Mutating a nanobody against a Snodgrassella protein

Our target is a Knr4/Smi1-like domain-containing protein from Snodgrassella.

Target sequence: MKHISKNDVINLIEQNQNLVDFGTAEDAVSTLHIKKAEDFLGLPFTDSYKWFLNHYTGGSICGDEIFSLYEGFDYYDSYNFNTDIAYSGDIVYHHIIKLKNKLRTDKQLFMFHSDIDGEFFFDYTKYENNECPIYIYWSEDESMFYAQNFLEFLYKRIKECQ

Starting nanobody, numbered sequentially along the chain: EVQLVESGGGLVQAGGSLRLSCAASGFTIRGYTSTWYRQAPGKEREWVAAIGSAGIIVYADSVKGRFTISRDNSKNTVYLQMNSLKPEDTAVYYCNVVRPRGSKPTEEYWGQGTQVTVSS

The two are predicted to dock like this:
Amino acid sequence: MKHISKNDVINLIEQNQNLVDFGTAEDAVSTLHIKKAEDFLGLPFTDSYKWFLNHYTGGSICGDEIFSLYEGFDYYDSYNFNTDIAYSGDIVYHHIIKLKNKLRTDKQLFMFHSDIDGEFFFDYTKYENNECPIYIYWSEDESMFYAQNFLEFLYKRIKECQ
Amino acid sequence: EVQLVESGGGLVQAGGSLRLSCAASGFTIRGYTSTWYRQAPGKEREWVAAIGSAGIIVYADSVKGRFTISRDNSKNTVYLQMNSLKPEDTAVYYCNVVRPRGSKPTEEYWGQGTQVTVSS
């Protein structure tokens, strides 16, 4: 696949509503909250990922969760792990856990987990033109290229679970 | 109709074991953070164990090493395996699920509870 447009993804989602469990634009976090998350991470979210957050908010593909943002999660004030675990689908929560446990680097932003295929992440060492390729760790030390950006990730993932 | 139904409570002697179940209907439990709480007579409800939507698990210090929380998505059910039970574990045990979502208020559901009684 060379190029996946927003319309390609929209059409695929509409044709496969039984395979996804997404929110709507009404549920989306504010632009201010997106900025707070970027500031905390020290990483800009990609244009394709922000497009998804704004239009679909978050959710799952065939039961596997795409990490997203929850306005109720306070990155700076919460060290109560019980309260924080309610937000364990938040992409910032997962980044904190990965760094705290020294499992990965601060240039790998994990955004999707599949019990079968492994852990997917944006590789920020290759960030360019407001986009970022997605790689997958499917073993402890091995990663491989998966998609050029988040639009291709969405398209490819929905196609694979058809 | 959304429901959470706890089961598996009962009377057991100290040192014994019980397995609690929390079966969900009307929604898919995979997307929720599931938490077991307990409440003894005359006391406040206290947190016991939780399993996040992405599988992260935490325990209260008083049960760590004795209790195990798990989730079976194919059965839409969360479990609490309770081993080495003590009289202090006597309580009504409640299942709670929450799903924060974007800018919306957190979705939250509670079961009706199941009694666990540990005799000495």
């Amino acid at each position: 696949m060379k190029h996946i447009s927003k319309n390609d993804v929209i059409n695929l989602i509409e044709q496969n509503q039984n395979l996804v469990d997404f929110g709507t634009a009404e549920d989306a976090v504010s632009t201010l909250h997106i900025k707070k998350a970027e500031d905390f991470l020290g990483l800009p979210f990609t244009d394709s990922y922000k497009w998804f957050l704004n239009h679909y908010t978050g959710g799952s593909i065939c039961g596997d969760e795409i990490f997203s943002l929850y306005e109720g999660f306070d990155y700076y004030d919460s060290y109560n792990f019980n309260t924080d675990i309610a937000y364990s689908g938040d992409i910032v929560y997962h980044h904190i856990i990965k760094l705290k446990n020294k499992l990965r680097t601060d240039k790998q932003l994990f955004m999707f987990h599949s019990d079968i295929d492994g852990e997917f992440f944006f590789d920020y060492t290759k960030y360019e033109n407001n986009e970022c390729p997605i790689y997958i760790y499917w073993s402890e030390d091995e990663s491989m290229f998966y998609a050029q950006n988040f639009l291709e990730f969405l398209y490819k993932r929905i196609k694979e679970c058809q | 109709e959304v429901q959470l139904v706890e089961s598996g409570g009962g009377l057991v002697q100290a040192g014994g074991s019980l397995r609690l179940s929390c079966a969900a209907s009307g929604f898919t439990i995979r997307g929720y953070t599931s938490t077991w709480y307990r409440q003894a007579p005359g006391k406040e409800r206290e947190w016991v164990a939780a399993i996040g939507s992405a599988g992260i698990i935490v325990y209260a210090d008083s049960v760590k090493g004795r209790f195990t929380i798990s989730r079976d998505n194919s059965k839409n059910t969360v479990y609490l395996q309770m081993n080495s039970l003590k009289p202090e574990d006597t309580a009504v045990y409640y299942c709670n699920v929450v799903r924060p979502r974007g800018s919306k208020p957190t979705e939250e559901y509670w079961g009706q509870g199941t009694q666990v009684t540990v005799s000495s």

Every structure and outcome here comes from computation, not from measurement at the bench.

We begin with S53T in the nanobody's CDR2, where serine hydrogen-bonds to the target's E65. The prediction is that this is probably a neutral change, so the starting sequence remains our working design. Threonine rests against E65 without the hydrogen bond, and new CDR3 contacts may make up the difference.

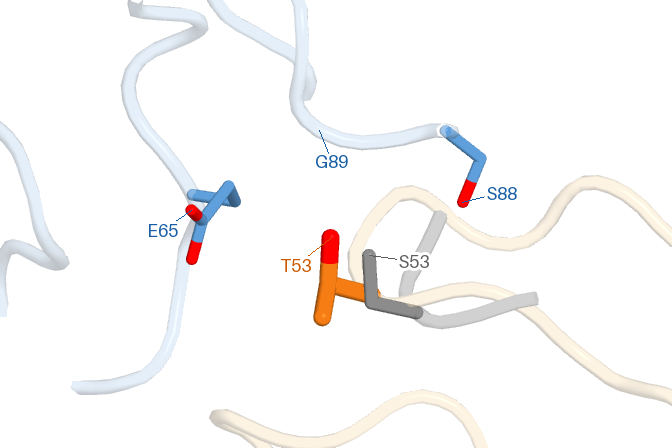
S53T, with the old side chain gray, the new one orange, and target E65, S88 and G89 blue. Only one of the repeated predictions is pictured each time, with dashes for its possible hydrogen bonds; a bond that most other predictions lack is treated as absent in the text.

Round two combines G52K, V98P and S103D. On the target, the glycine grazes I85 and S88, the valine lies against A86, and the serine hydrogen-bonds to the backbone of D27 and A28. In silico, this looks like a major downgrade. No reliable pose emerges, and we cannot single out a cause.

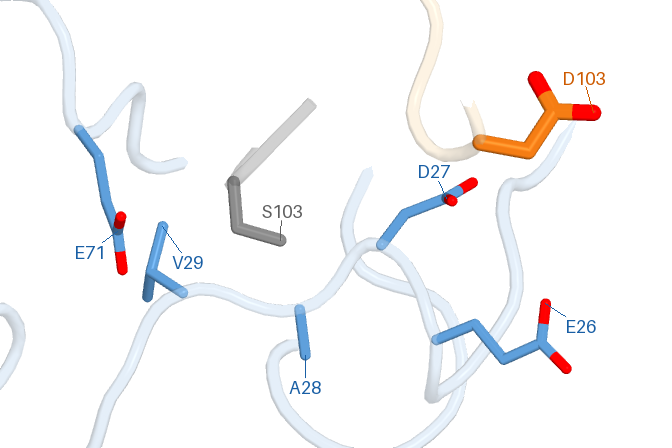
S103D laid onto the earlier pose, near target D27, A28 and V29.

Round three is S103G alone, removing the hydroxyl beside that stretch of target backbone. This variant is predicted to bind far more weakly than the working design. Its placement becomes uncertain, suggesting that serine anchors CDR3 in the current arrangement.

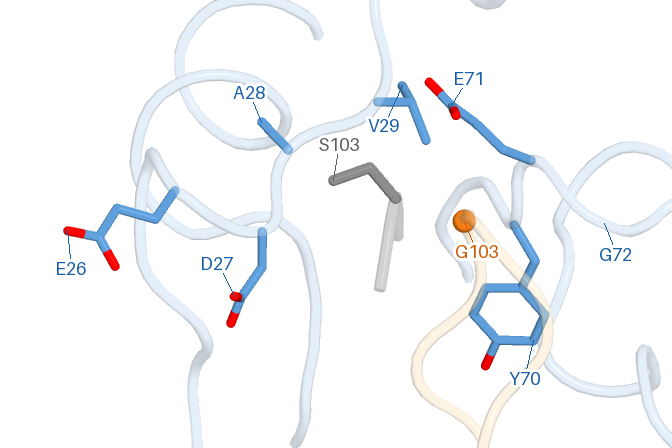
S103G laid onto the earlier pose, near target D27, A28 and Y70.

Next come R30N, S53G and K104P. The old residues hydrogen-bond to the target's G63 backbone, hydrogen-bond to its E65 and form a salt bridge with its D27, respectively. Together the mutations sharply weaken predicted binding. The complex is left unresolved, perhaps because several polar anchors change at once.

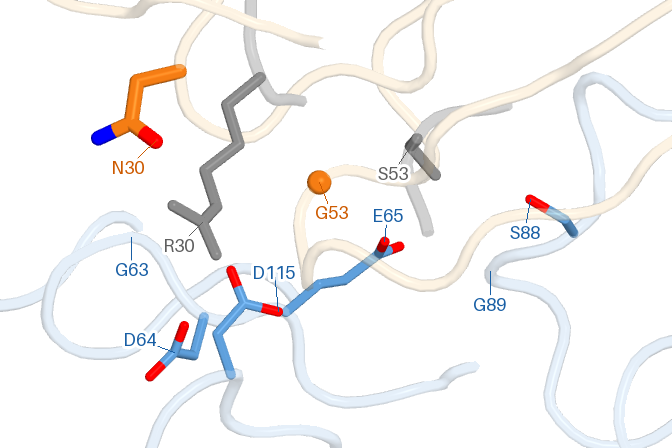
S53G and R30N, with target G63, D64 and E65.

Round five is T33Y in CDR1, where threonine touches the target's I85 and A86 and hydrogen-bonds to the I85 backbone. As modelled, this is probably a worse binder. Tyrosine reaches new hydrogen-bond partners in target E65, Y70 and G89, but the binder's P100 loses its packing against target A86 and Y87. The ring may be gaining its contacts at CDR3's expense.

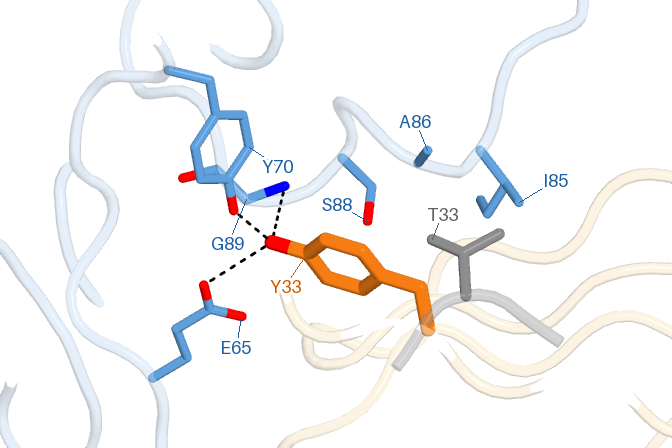
T33Y, with target E65, Y70, A86 and G89.

Now take I57V, P100I and R101Y. The isoleucine skims the target's I85, the proline sits against its Y70, A86 and Y87, and the arginine only brushes its D27 and Y70. Checked computationally, this looks like a wash, and we do not keep it. Binder V57 has no steady partner, I100 retains target Y70 and A86, and the new tyrosine lies along target T57 to G59, hydrogen-bonding to the G23 backbone. Contacts come and go elsewhere, so gains and losses may cancel.

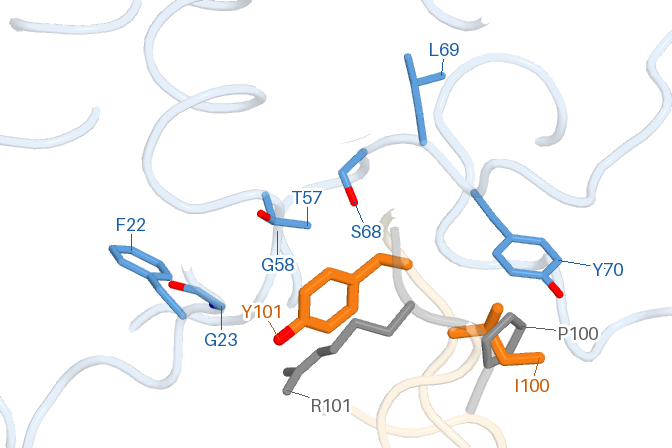
R101Y and P100I, with target G23, T57, G58 and Y70.

Round seven pairs R101K, at that lightly engaged arginine, with S103G, at the serine holding the target's D27 and A28 backbone. The pair is expected to bind much more weakly than the working design. There is no dependable pose, and losing the serine could be explanation enough, as in round three.

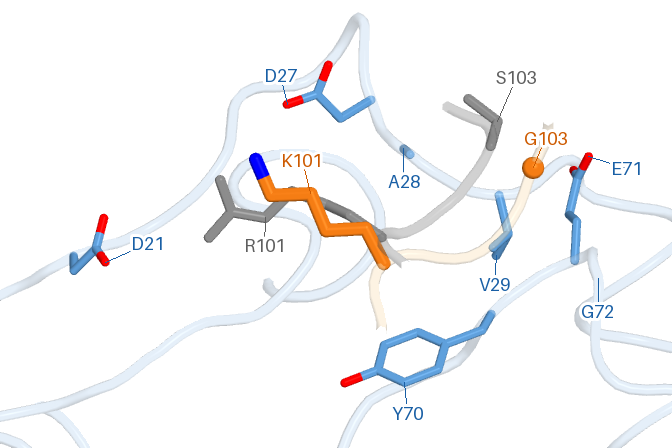
S103G and R101K laid onto the earlier pose, near target D21, D27 and Y70.

In round eight, S103L replaces the same serine, while R99D replaces an arginine salt-bridged to the target's D21. Computed binding weakens greatly, with no settled pose. An acid facing another acid should be unfavorable, and leucine has no hydroxyl to offer, so either could contribute.

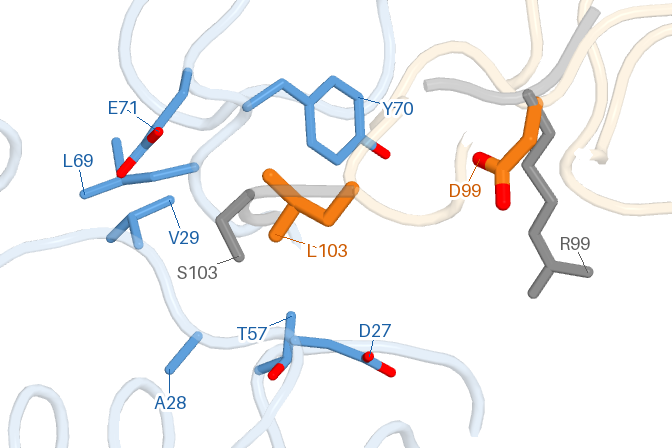
S103L and R99D laid onto the earlier pose, near target D27, A28 and T57.

Round nine brings A50L, S53D and G102T. The alanine touches the target's I85, the serine bonds to its E65, and the glycine pairs backbone to backbone with its E71. The prediction points to a far worse binder, with no trustworthy placement. Crowding by the larger side chains and repulsion from target E65 are both plausible.

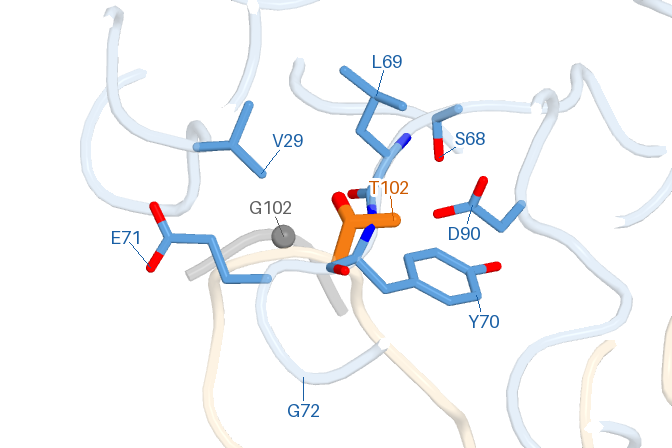
G102T laid onto the earlier pose, near target L69, Y70 and E71.

Round ten combines R30K, T33Y and S103G. All the old residues hydrogen-bond to target backbone: arginine at G63, threonine at I85, and serine at D27 and A28. In silico this looks like an upgrade, and it becomes the working design.

The pose shifts. Binder K30 forms a salt bridge with target D64, while Y33 packs among target E65, I85 and A86 and hydrogen-bonds to E65 and the G89 backbone. Binder G103 hardly engages, and P100 moves onto target E65. Remember that T33Y and S103G each hurt alone. The new pose may accommodate them, but the credit belongs to the combination.

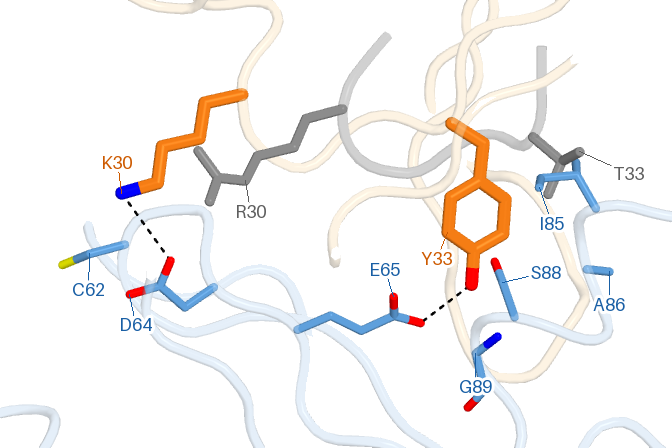
T33Y and R30K, with target D64, E65, I85 and A86.

From here we try Y33H, at that tyrosine, with T35L, at a threonine just reaching the target's I85. These mutations severely weaken predicted binding. No clear pose remains; histidine may fill the tyrosine's space poorly, or leucine may crowd it.

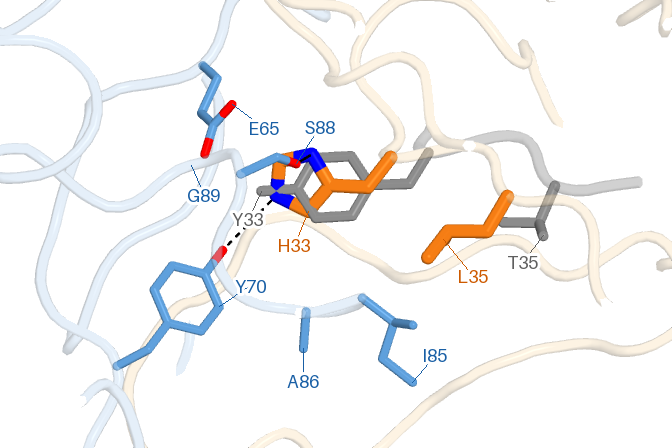
Y33H and T35L, with target E65, Y70 and I85.

Round twelve is K30H, G31K and P100R. The lysine pairs with the target's D64, the glycine grazes its G63, and the proline leans on its E65. By prediction, this is probably a much worse binder. Without a reliable structure we cannot say why, but adding basic residues near target acids is evidently no guarantee.

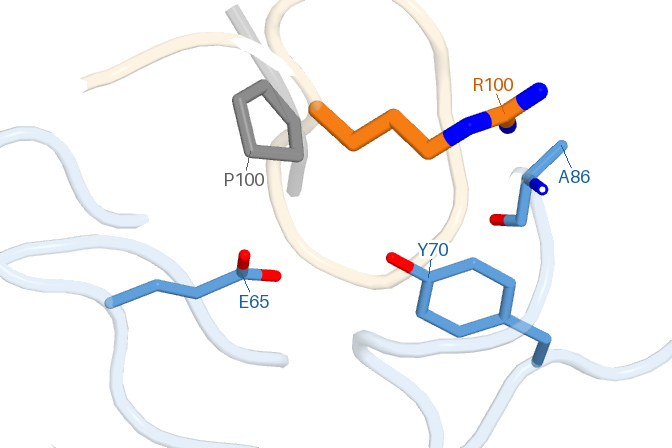
P100R, with target E65, Y70 and A86.

Next are I56S, G102L and G103H. The isoleucine nestles against the target's S88, Y93 and H94, while both glycines make only glancing contact around its Y70. Computationally, this looks like a steep downgrade, and the pose is undetermined. Lost hydrophobic packing or extra bulk in CDR3 could be responsible.

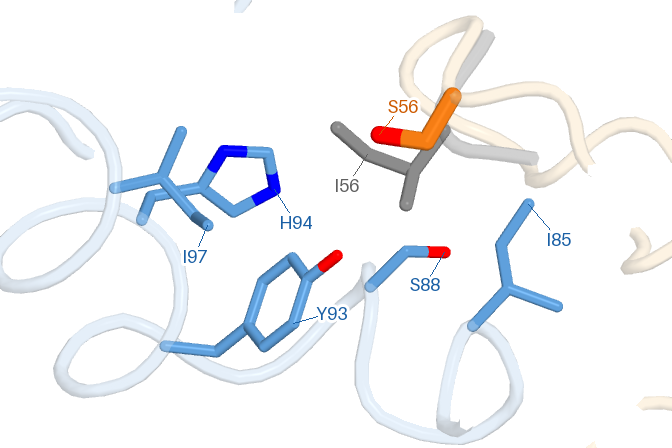
I56S, with target S88, Y93 and H94.

Round fourteen is R99Y alone, at the arginine that lies against the target's D21 and forms a salt bridge with it. The variant is predicted to bind far more weakly than the working design. It finds no convincing pose, and since tyrosine cannot supply the positive charge, that ion pair is probably important.

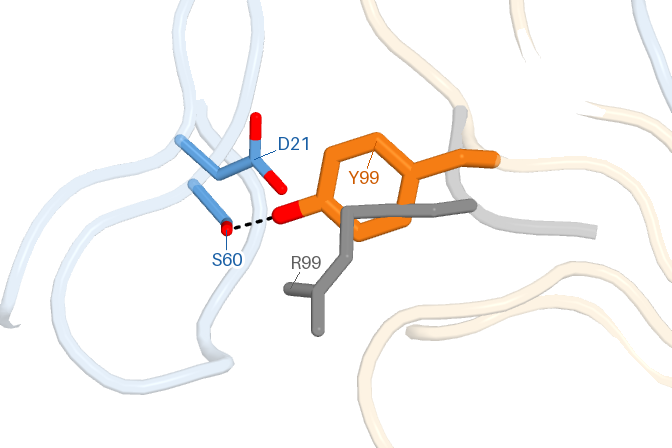
R99Y, with target D21 and S60.

Round fifteen makes V58I, where valine touches the target's N82, and G102A, where glycine skims target residues including S68 to Y70. Modelled binding drops steeply, and the placement is unclear. Each mutation adds just one carbon. Perhaps the loop needs glycine's backbone freedom, though the pair cannot be separated.

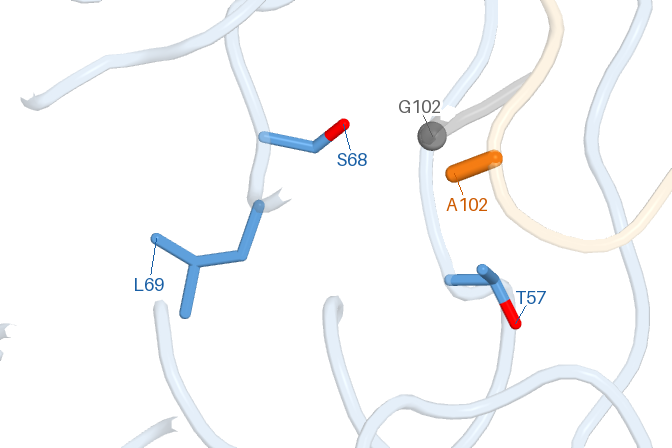
G102A, with target T57, S68 and L69.

Now S53T returns alongside I56V. The serine hydrogen-bonds to the target's E65, and the isoleucine contacts its S88, Y93 and H94. As computed, this is probably a better binder, and both mutations join the working design. Threonine keeps the hydrogen bond, and valine keeps target S88 and Y93 while giving up H94. These contacts do not explain the gain.

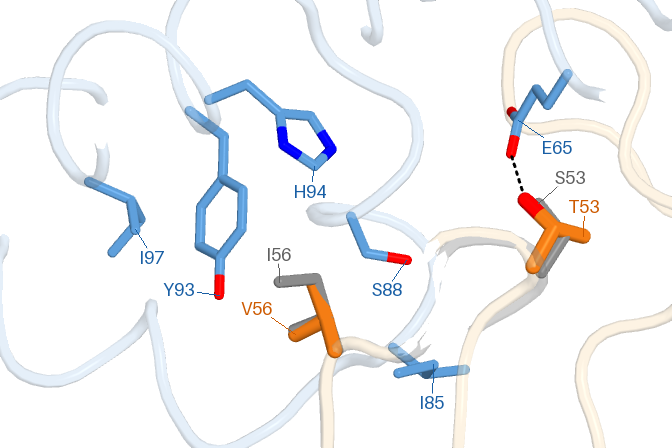
I56V and S53T, with target E65, S88, Y93 and H94.

Round seventeen is V58L, at the valine resting on the target's N82. Checked in silico, it looks like an upgrade, and we carry it forward. Leucine spans target N82 and I85, binder Y33 gains packing and a hydrogen bond with target Y70, and binder T53 settles against target E65. The longer reach probably helps seat this whole face.

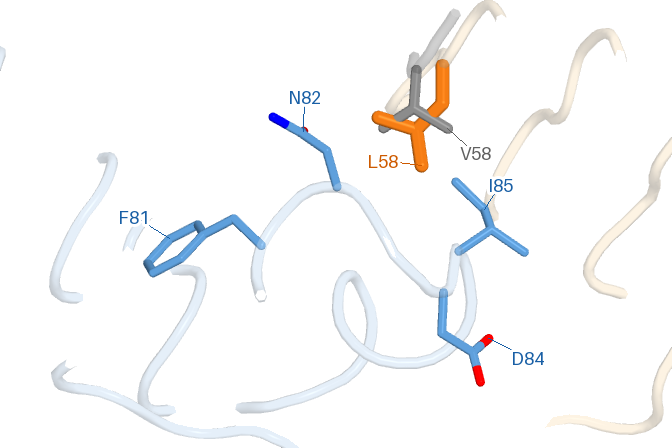
V58L, with target F81, N82, D84 and I85.

Round eighteen is K30S, replacing the lysine that lies on the target's G63 and pairs with its D64. The mutation weakens predicted binding, so lysine stays. Serine merely brushes target G63, and the missing salt bridge is the likely cost.

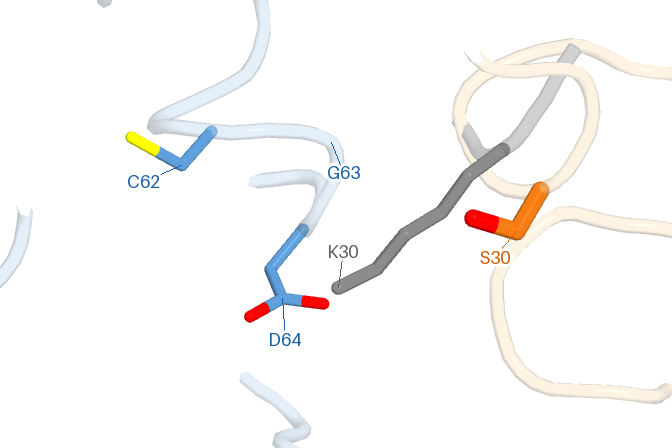
K30S, with target C62, G63 and D64.

The best design is therefore the one from round seventeen, carrying R30K, T33Y, S53T, I56V, V58L and S103G. Its interface is modelled with confidence, and it is predicted to bind far better than the starting nanobody.

Final sequence: EVQLVESGGGLVQAGGSLRLSCAASGFTIKGYYSTWYRQAPGKEREWVAAIGTAGVILYADSVKGRFTISRDNSKNTVYLQMNSLKPEDTAVYYCNVVRPRGGKPTEEYWGQGTQVTVSS

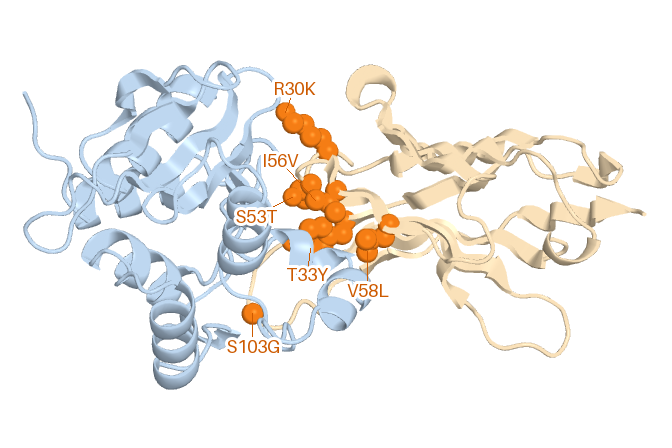
The final complex, with the target pale blue, the binder pale orange and the mutated side chains as orange spheres.

So what does this target want? The predictions favor positive charges placed against particular acids: binder K30 at target D64, and binder R99 at target D21. In the final pose, they favor a tyrosine at binder position 33, its ring against target I85 and A86 and its hydroxyl available to E65 and Y70.

In CDR2, they favor a small hydroxyl side chain at 53 facing target E65, a compact hydrophobic one at 56 against target S88 and Y93, and leucine at 58 reaching target N82 and I85. In CDR3, glycines at 102 and 103 appear to let the backbone hydrogen-bond along target L69 to E71, although serine is preferred at 103 in the starting pose.

The predictions argue against removing the charges at binder positions 30 and 99. More tentatively, since these changes came in groups, they discourage an acid at 53, a polar residue at 56 and added bulk at 102 or 103. And they favor judging each mutation in context, because one that hurts alone can belong to a better combination.